# A minibinder at the strand edge of a glutamine amidotransferase domain

## The starting complex

The starting design is a 79-residue minibinder that lays its third strand alongside a strand of its target, a bacterial CobB/CobQ-like glutamine amidotransferase domain. All structures and binding effects described here are inferred by computation, and none has been measured.

Target sequence: MYAQKDFLISKRDEGAVFLGICGGYQLFGHYYQPFDGERLLGVSLLDVYTVAGKKRFIGNVTARTSFLTPETLVGFENHSGLTYLQGDTIPLAVLSVGNGNNGKDNSEGARFKNVFGTYLHGSLLPKNPHFADYLIKLALEKRYNDNINLSALDDAFEMAAHNSVVGKAY

Starting binder sequence: SDRVEVSYFDADGKPHSQEVSARDRREIIRAIDAALSRATGDLQEALQNLLSRGDDVFVIVDDDDDGRLRVVAFSASSS

Binder Val57, Val59 and Val61 form backbone hydrogen bonds with target Val17, Leu19 and Ile21. Binder helix 1 covers target Leu125, Pro126 and Ile136, and its Arg25 and Arg26 form salt bridges with target Asp133, Asp155 and Glu158. Helix 2 meets the target's N-terminal helix, while strand 4 reaches target Leu140, Arg143 and Tyr144.

Each variant is built on and compared with the template, the best design up to that point. Substitutions are always in the binder.

## The two helices and strand 3

The first variant, D33L+Q48V, replaces polar residues that only graze target Pro126 and Gln4, respectively. It is predicted to bind better and becomes the template. Leu33 now rests against the proline and Val48 against the glutamine. Nonpolar side chains probably bury these surfaces more readily, although the two contributions cannot be separated.

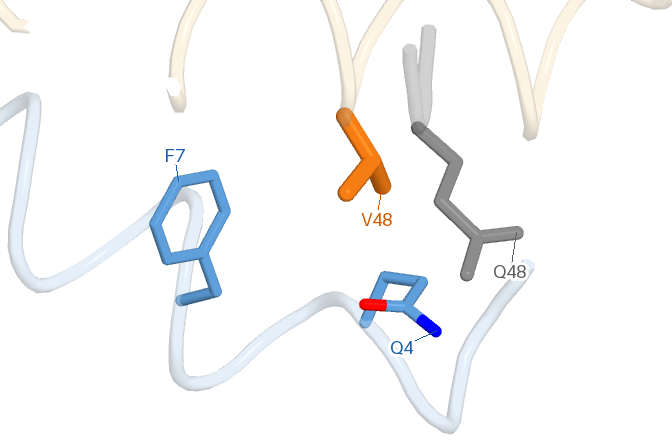
Q48V beside target Gln4 and Phe7, with the old side chain gray, the new one orange and target residues blue. Here and below, any dashes link polar atoms that lie close in one sampled model; some don't hold up in repeat predictions, and the text doesn't count them.

In P15L+F58L, binder Pro15 has no lasting partner, whereas Phe58 spans target Val17, Leu19, Leu135 and Ala139. The pair comes out ahead in the prediction and joins the template. Leu15 remains off the interface and Leu58 keeps only Val17, but binder Val48 gains target Phe7 and binder Val57 gains target Ala16. The smaller side chain may let the strand settle, or removing proline may help strand 2 fold.

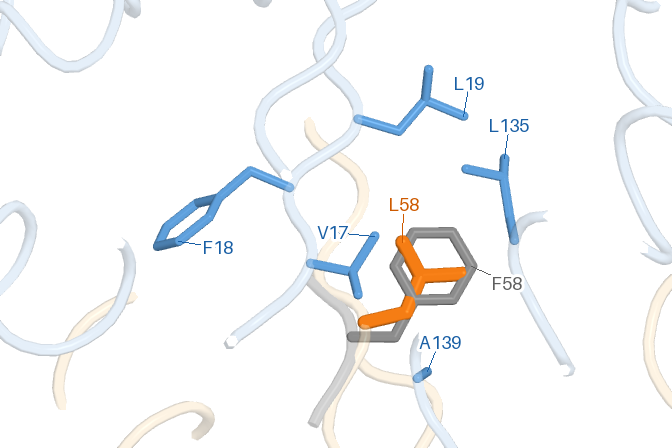
F58L with target Val17, Phe18, Leu19, Leu135 and Ala139.

## The rim of the interface

E45Q+A76V alters binder Glu45, which has no steady contact, and Ala76, which lies against target Arg143. The variant is far less likely to bind, by the model. Gln45 hydrogen-bonds to target Gln4 and Val76 adds target Tyr144, while binder Val57 loses target Ala16. These small changes do not explain so large a decline.

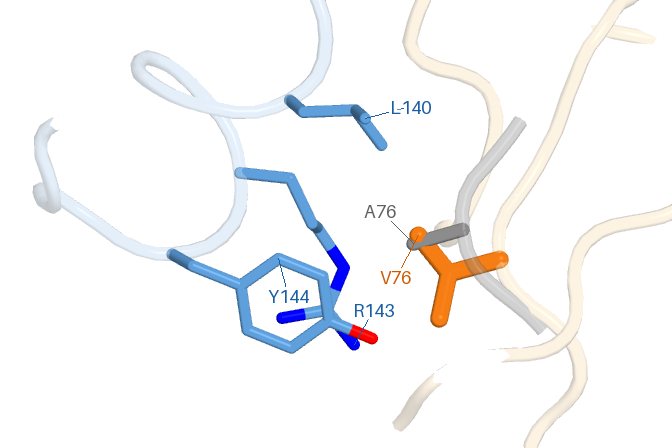
A76V near target Leu140, Arg143 and Tyr144.

E45Q+D63E repeats the glutamate substitution and lengthens binder Asp63, which hydrogen-bonds to the backbone of target Gly23. It is predicted to be neutral, so the template stays. Glu63 preserves that bond and Gln45 finds no stable partner, suggesting that either acid serves at position 63.

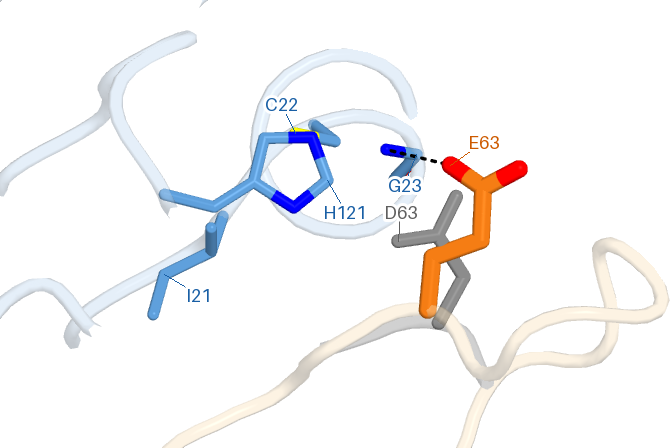
D63E beside target Ile21, Cys22, Gly23 and His121.

D2I+E45Q combines the same change at Glu45 with replacement of binder Asp2, which brushes target Tyr144. This variant falls far behind in the prediction. Ile2 lies against the tyrosine, but binder Ser1, Val4 and Asp63 lose their contacts with target Tyr144, Leu140 and Gly23, respectively. Because E45Q was tolerated beside D63E, suspicion falls on the isoleucine, which may displace the N-terminus.

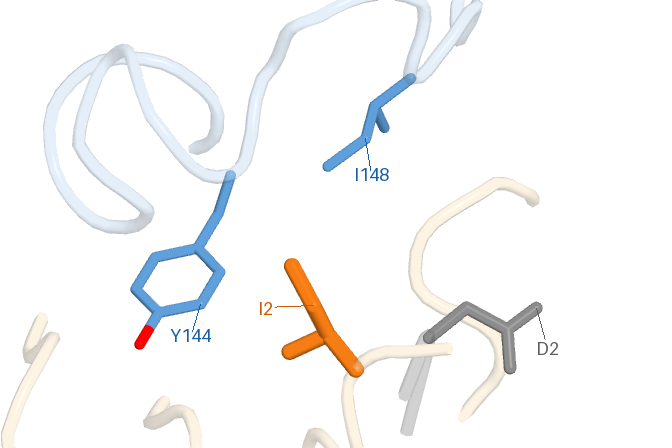
D2I with target Tyr144 and Ile148.

## The nonpolar surfaces

V61S+L69M changes binder Val61, which pairs with target Leu19 and Ile21 and contacts Gly24 and Phe28, and binder Leu69, which covers target Gly23 and Leu27. The combination is predicted to be strongly deleterious. Met69 retains both partners, but Ser61 loses the backbone pairing and keeps only a faint contact with Ile21. Serine, less hydrophobic and a poorer strand former than valine, is the likelier cause.

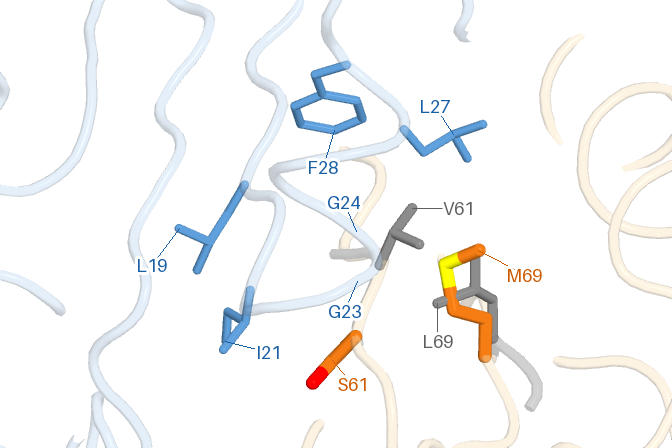
V61S+L69M among target Leu19, Ile21, Gly23, Gly24, Leu27 and Phe28.

In R3F+I29W, binder Arg3 has a backbone hydrogen bond to target Tyr144, and Ile29 sits on target Leu125, Pro126 and Ala132. The variant is predicted to bind much worse. Phe3 has no steady partner, and Trp29 exchanges Ala132 for target Pro129, which binder Arg25 no longer lies against. The indole may crowd helix 1, though the lost hydrogen bond could also matter.

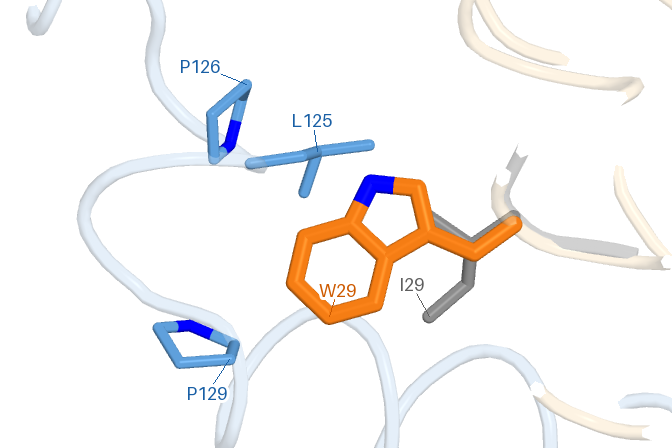
I29W with target Leu125, Pro126 and Pro129, the old binder superposed on the new pose.

I29V+A76V shortens the same isoleucine and enlarges the alanine beside target Arg143. The prediction is essentially level, and the template is retained. Val29 gives up Ala132 but holds Leu125 and Pro126, which may be enough. Val76 keeps Arg143, and binder Asp2 gains a salt bridge to it. Like E45Q, A76V is thus tolerated with another partner.

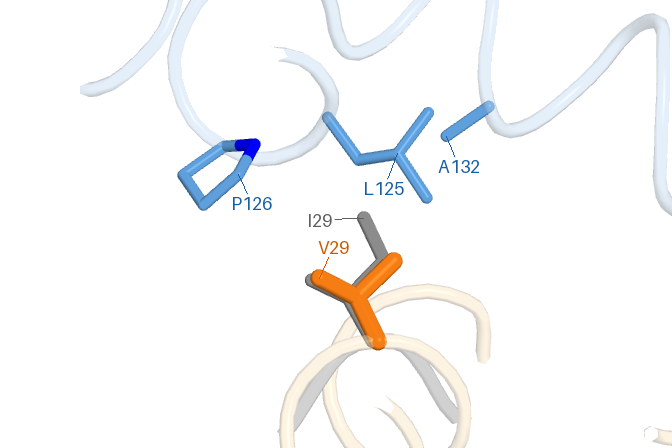
I29V against target Leu125, Pro126 and Ala132.

L51I+F74Y involves binder Leu51, set among target Phe7, Lys11 and Phe18, and Phe74, set against target Ile136, Ala139 and Leu140. It comes out far behind in the prediction. Ile51 trades Phe7 for target Ala16, Tyr74 loses Ala139, and binder Val59 loses target Phe18. Either a β-branched residue in the helix or a hydroxyl at a nonpolar patch could be responsible.

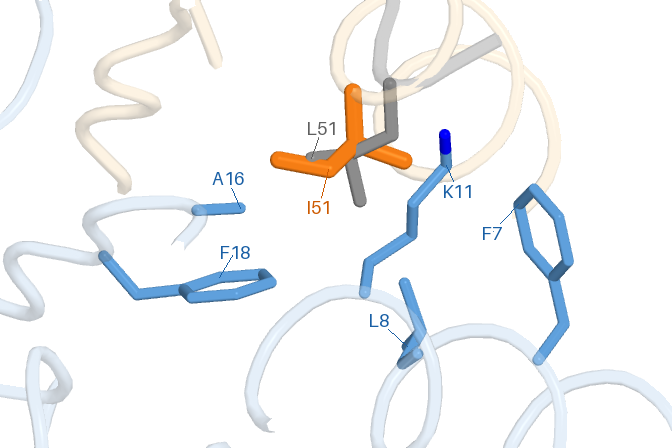
L51I near target Phe7, Leu8, Lys11, Ala16 and Phe18.

## Helix 1, the pairing strand and their surroundings

R25I+L58I replaces binder Leu58, next to target Val17, and Arg25. The arginine forms salt bridges with target Asp133 and Asp155, hydrogen-bonds to the Pro129 backbone and lies along Ala132 and Leu153. The model finds this variant far less likely to bind and cannot place it reliably. Isoleucine can supply none of arginine's polar side-chain interactions, a plausible cause, although L58I may contribute.

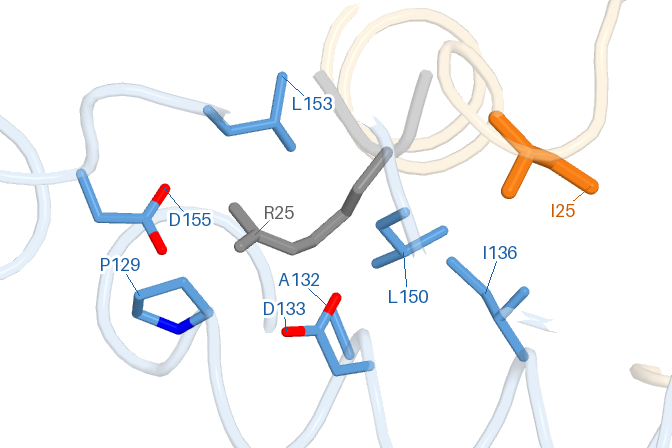
R25I superposed on the template's pose, with target Pro129, Ala132, Asp133, Leu153 and Asp155.

In R23P+L51M, binder Arg23 bonds through its backbone to target Ser151, and Leu51 contacts target Phe7, Lys11 and Phe18. The variant is predicted to bind worse. Both new residues keep these partners, while binder Ser1, Val4 and Val57 lose contacts elsewhere. The local interactions offer no clear explanation.

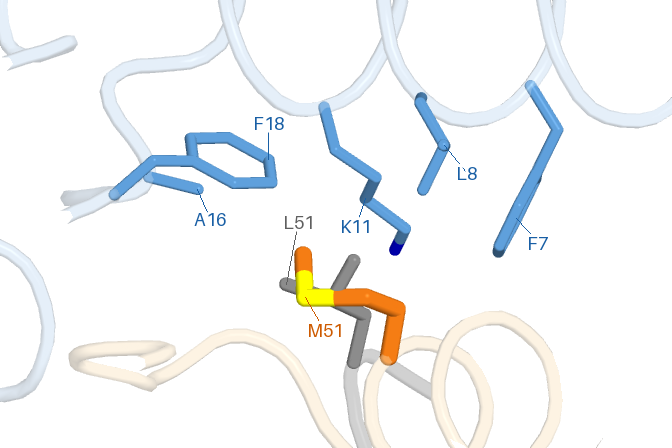
L51M with target Phe7, Leu8, Lys11, Ala16 and Phe18.

D2L+I60V changes binder Asp2, at the edge of target Tyr144, and Ile60, which rests on target Leu19. The predicted effect is strongly deleterious. Val60 keeps Leu19 and Leu2 reaches Tyr144 and target Ile148, but binder Ser1 and Val4 lose their partners. The resemblance to D2I implicates position 2, although the smaller valine may also fill its site less well.

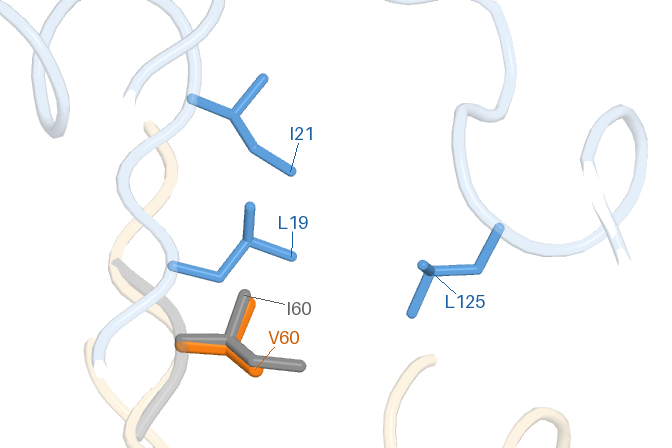
I60V beside target Leu19, Ile21 and Leu125.

R3K+L58H replaces binder Arg3, backbone-bonded to target Tyr144, and Leu58, in contact with target Val17. It is predicted to bind about as well as the template and is not adopted. Lys3 only skims the tyrosine. His58 hydrogen-bonds to the backbones of target Val17 and Ala139, perhaps offsetting the lost pairing between binder Val57 and Val17.

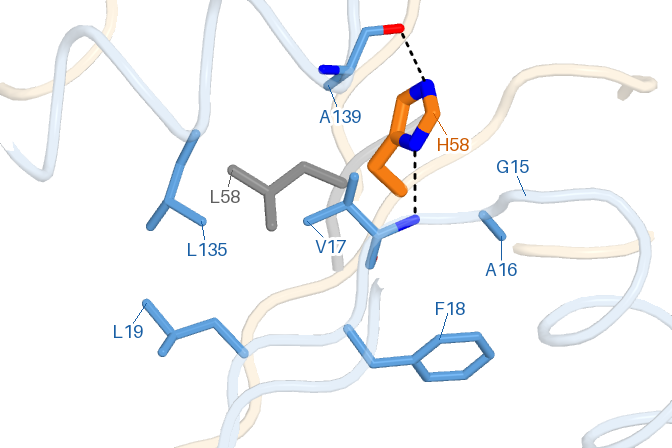
L58H with target Ala16, Val17, Phe18, Leu19, Leu135 and Ala139.

R26Q+F74N alters binder Arg26, which engages target Glu158 and the Asp154 backbone, and Phe74, which covers target Ile136, Ala139 and Leu140. The variant is much less likely to bind, by the model. Gln26 reduces the salt bridge to a hydrogen bond, and Asn74 makes no lasting contact. Losing either the charge pair or the aromatic cover could account for the decline.

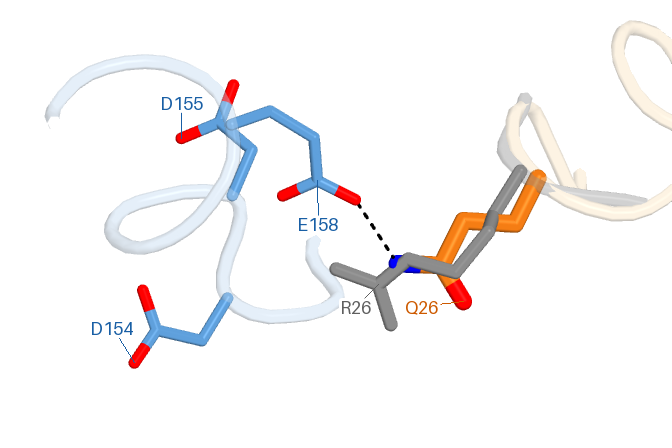
R26Q facing target Asp154, Asp155 and Glu158.

I29V+I60K revisits binder Ile29, on target Leu125, Pro126 and Ala132, and Ile60, on target Leu19. It is predicted to bind far worse. The pose shifts, Lys60 makes only glancing contact with Leu19 and Ile21, and binder Val57 and Leu58 release target Val17. Val29 keeps the partners it had when tolerated earlier, so a charge on this nonpolar strand is the probable cause.

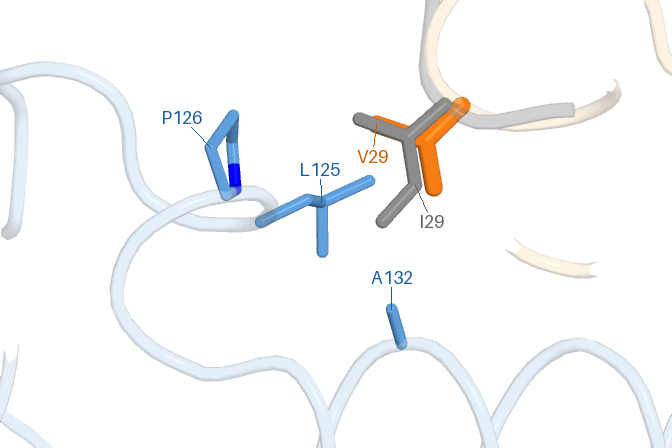
I29V with target Leu125, Pro126 and Ala132.

D2Y+D56W replaces binder aspartates that brush target Tyr144 and rest on target Leu140, respectively. The prediction puts it far behind. Tyr2 contacts Tyr144 and Ile148, while Trp56 lies instead against target Lys11, Ala16 and Phe18. Binder Ser1 and Val4 again detach, though they also do so in the neutral I29V+A76V. The new aromatic contacts apparently cannot compensate for removing the aspartates.

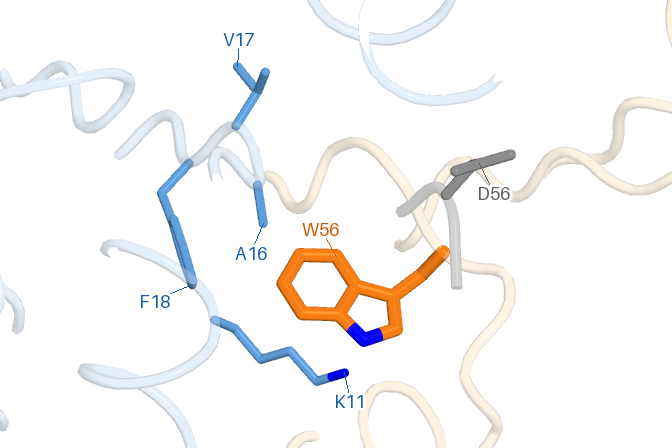
D56W with target Lys11, Ala16, Val17 and Phe18, the old binder superposed on the new pose.

R23I+S77W changes binder Arg23, backbone-bonded to target Ser151, and Ser77, which grazes target Arg143. The pair is predicted to be neutral and is not kept. Ile23 loses the bonding to Ser151, while the Trp77 backbone gains a hydrogen bond to Arg143, so the effects may cancel.

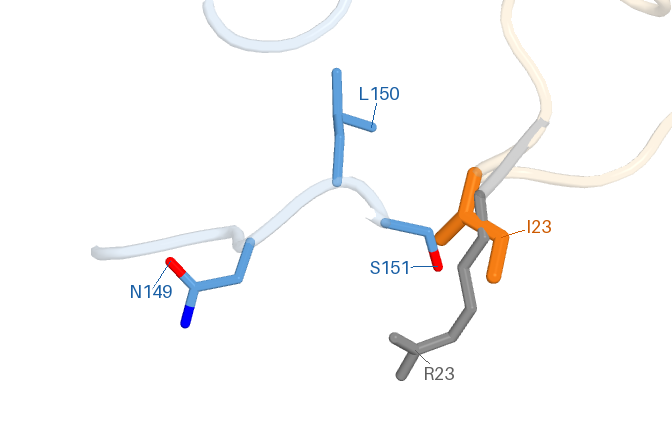
R23I beside target Asn149, Leu150 and Ser151.

V59I+A76D alters binder Val59, which pairs with target Val17 and Leu19 and touches Phe18, and Ala76, beside target Arg143. Predicted binding is little changed, and the template stands. Ile59 preserves all of valine's contacts. Asp76 adds a salt bridge to Arg143, which may be too exposed to contribute much.

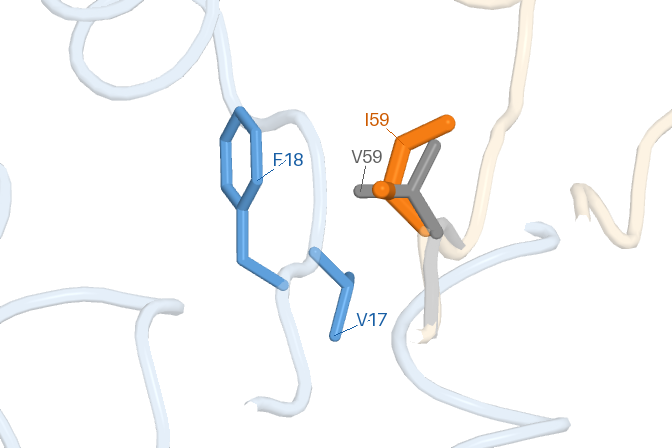
V59I against target Val17 and Phe18.

## The interface as a whole

The best design is the template carrying P15L+D33L+Q48V+F58L. It is predicted to bind far better than the starting design, and its interface is modelled with confidence.

Final binder sequence: SDRVEVSYFDADGKLHSQEVSARDRREIIRAILAALSRATGDLQEALVNLLSRGDDVLVIVDDDDDGRLRVVAFSASSS

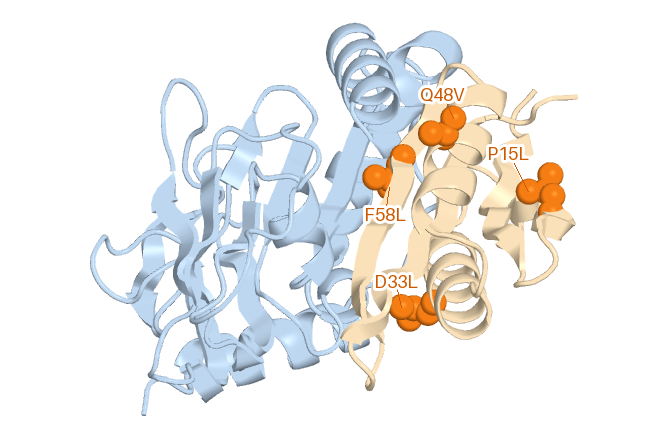
The final complex, with the target pale blue, the binder pale orange and side chains that differ from the start as orange spheres.

Because every variant carries paired substitutions, preferences at single positions remain inferences. The predictions favor a binder strand paired with target Val17 to Ile21, with β-branched nonpolar residues at binder positions 57, 59 and 61, isoleucine at 60 and leucine at 58, where histidine also appears tolerable. Around this strand they favor aliphatic residues at binder positions 29, 33 and 48, leucine at 51 against target Phe7 and Phe18, and phenylalanine at 74 against target Ile136, Ala139 and Leu140. Binder Arg25 and Arg26 complement the acidic patch of target Asp133, Asp155 and Glu158.

The predictions argue against serine at binder position 61, lysine at 60, tryptophan at 29, polar groups at 74, removal of either of those arginines and hydrophobic replacements for Asp2. Extra contacts at the rim appear to offer little, so the preferred design preserves the strand pairing, the nonpolar cover and the charge pairs.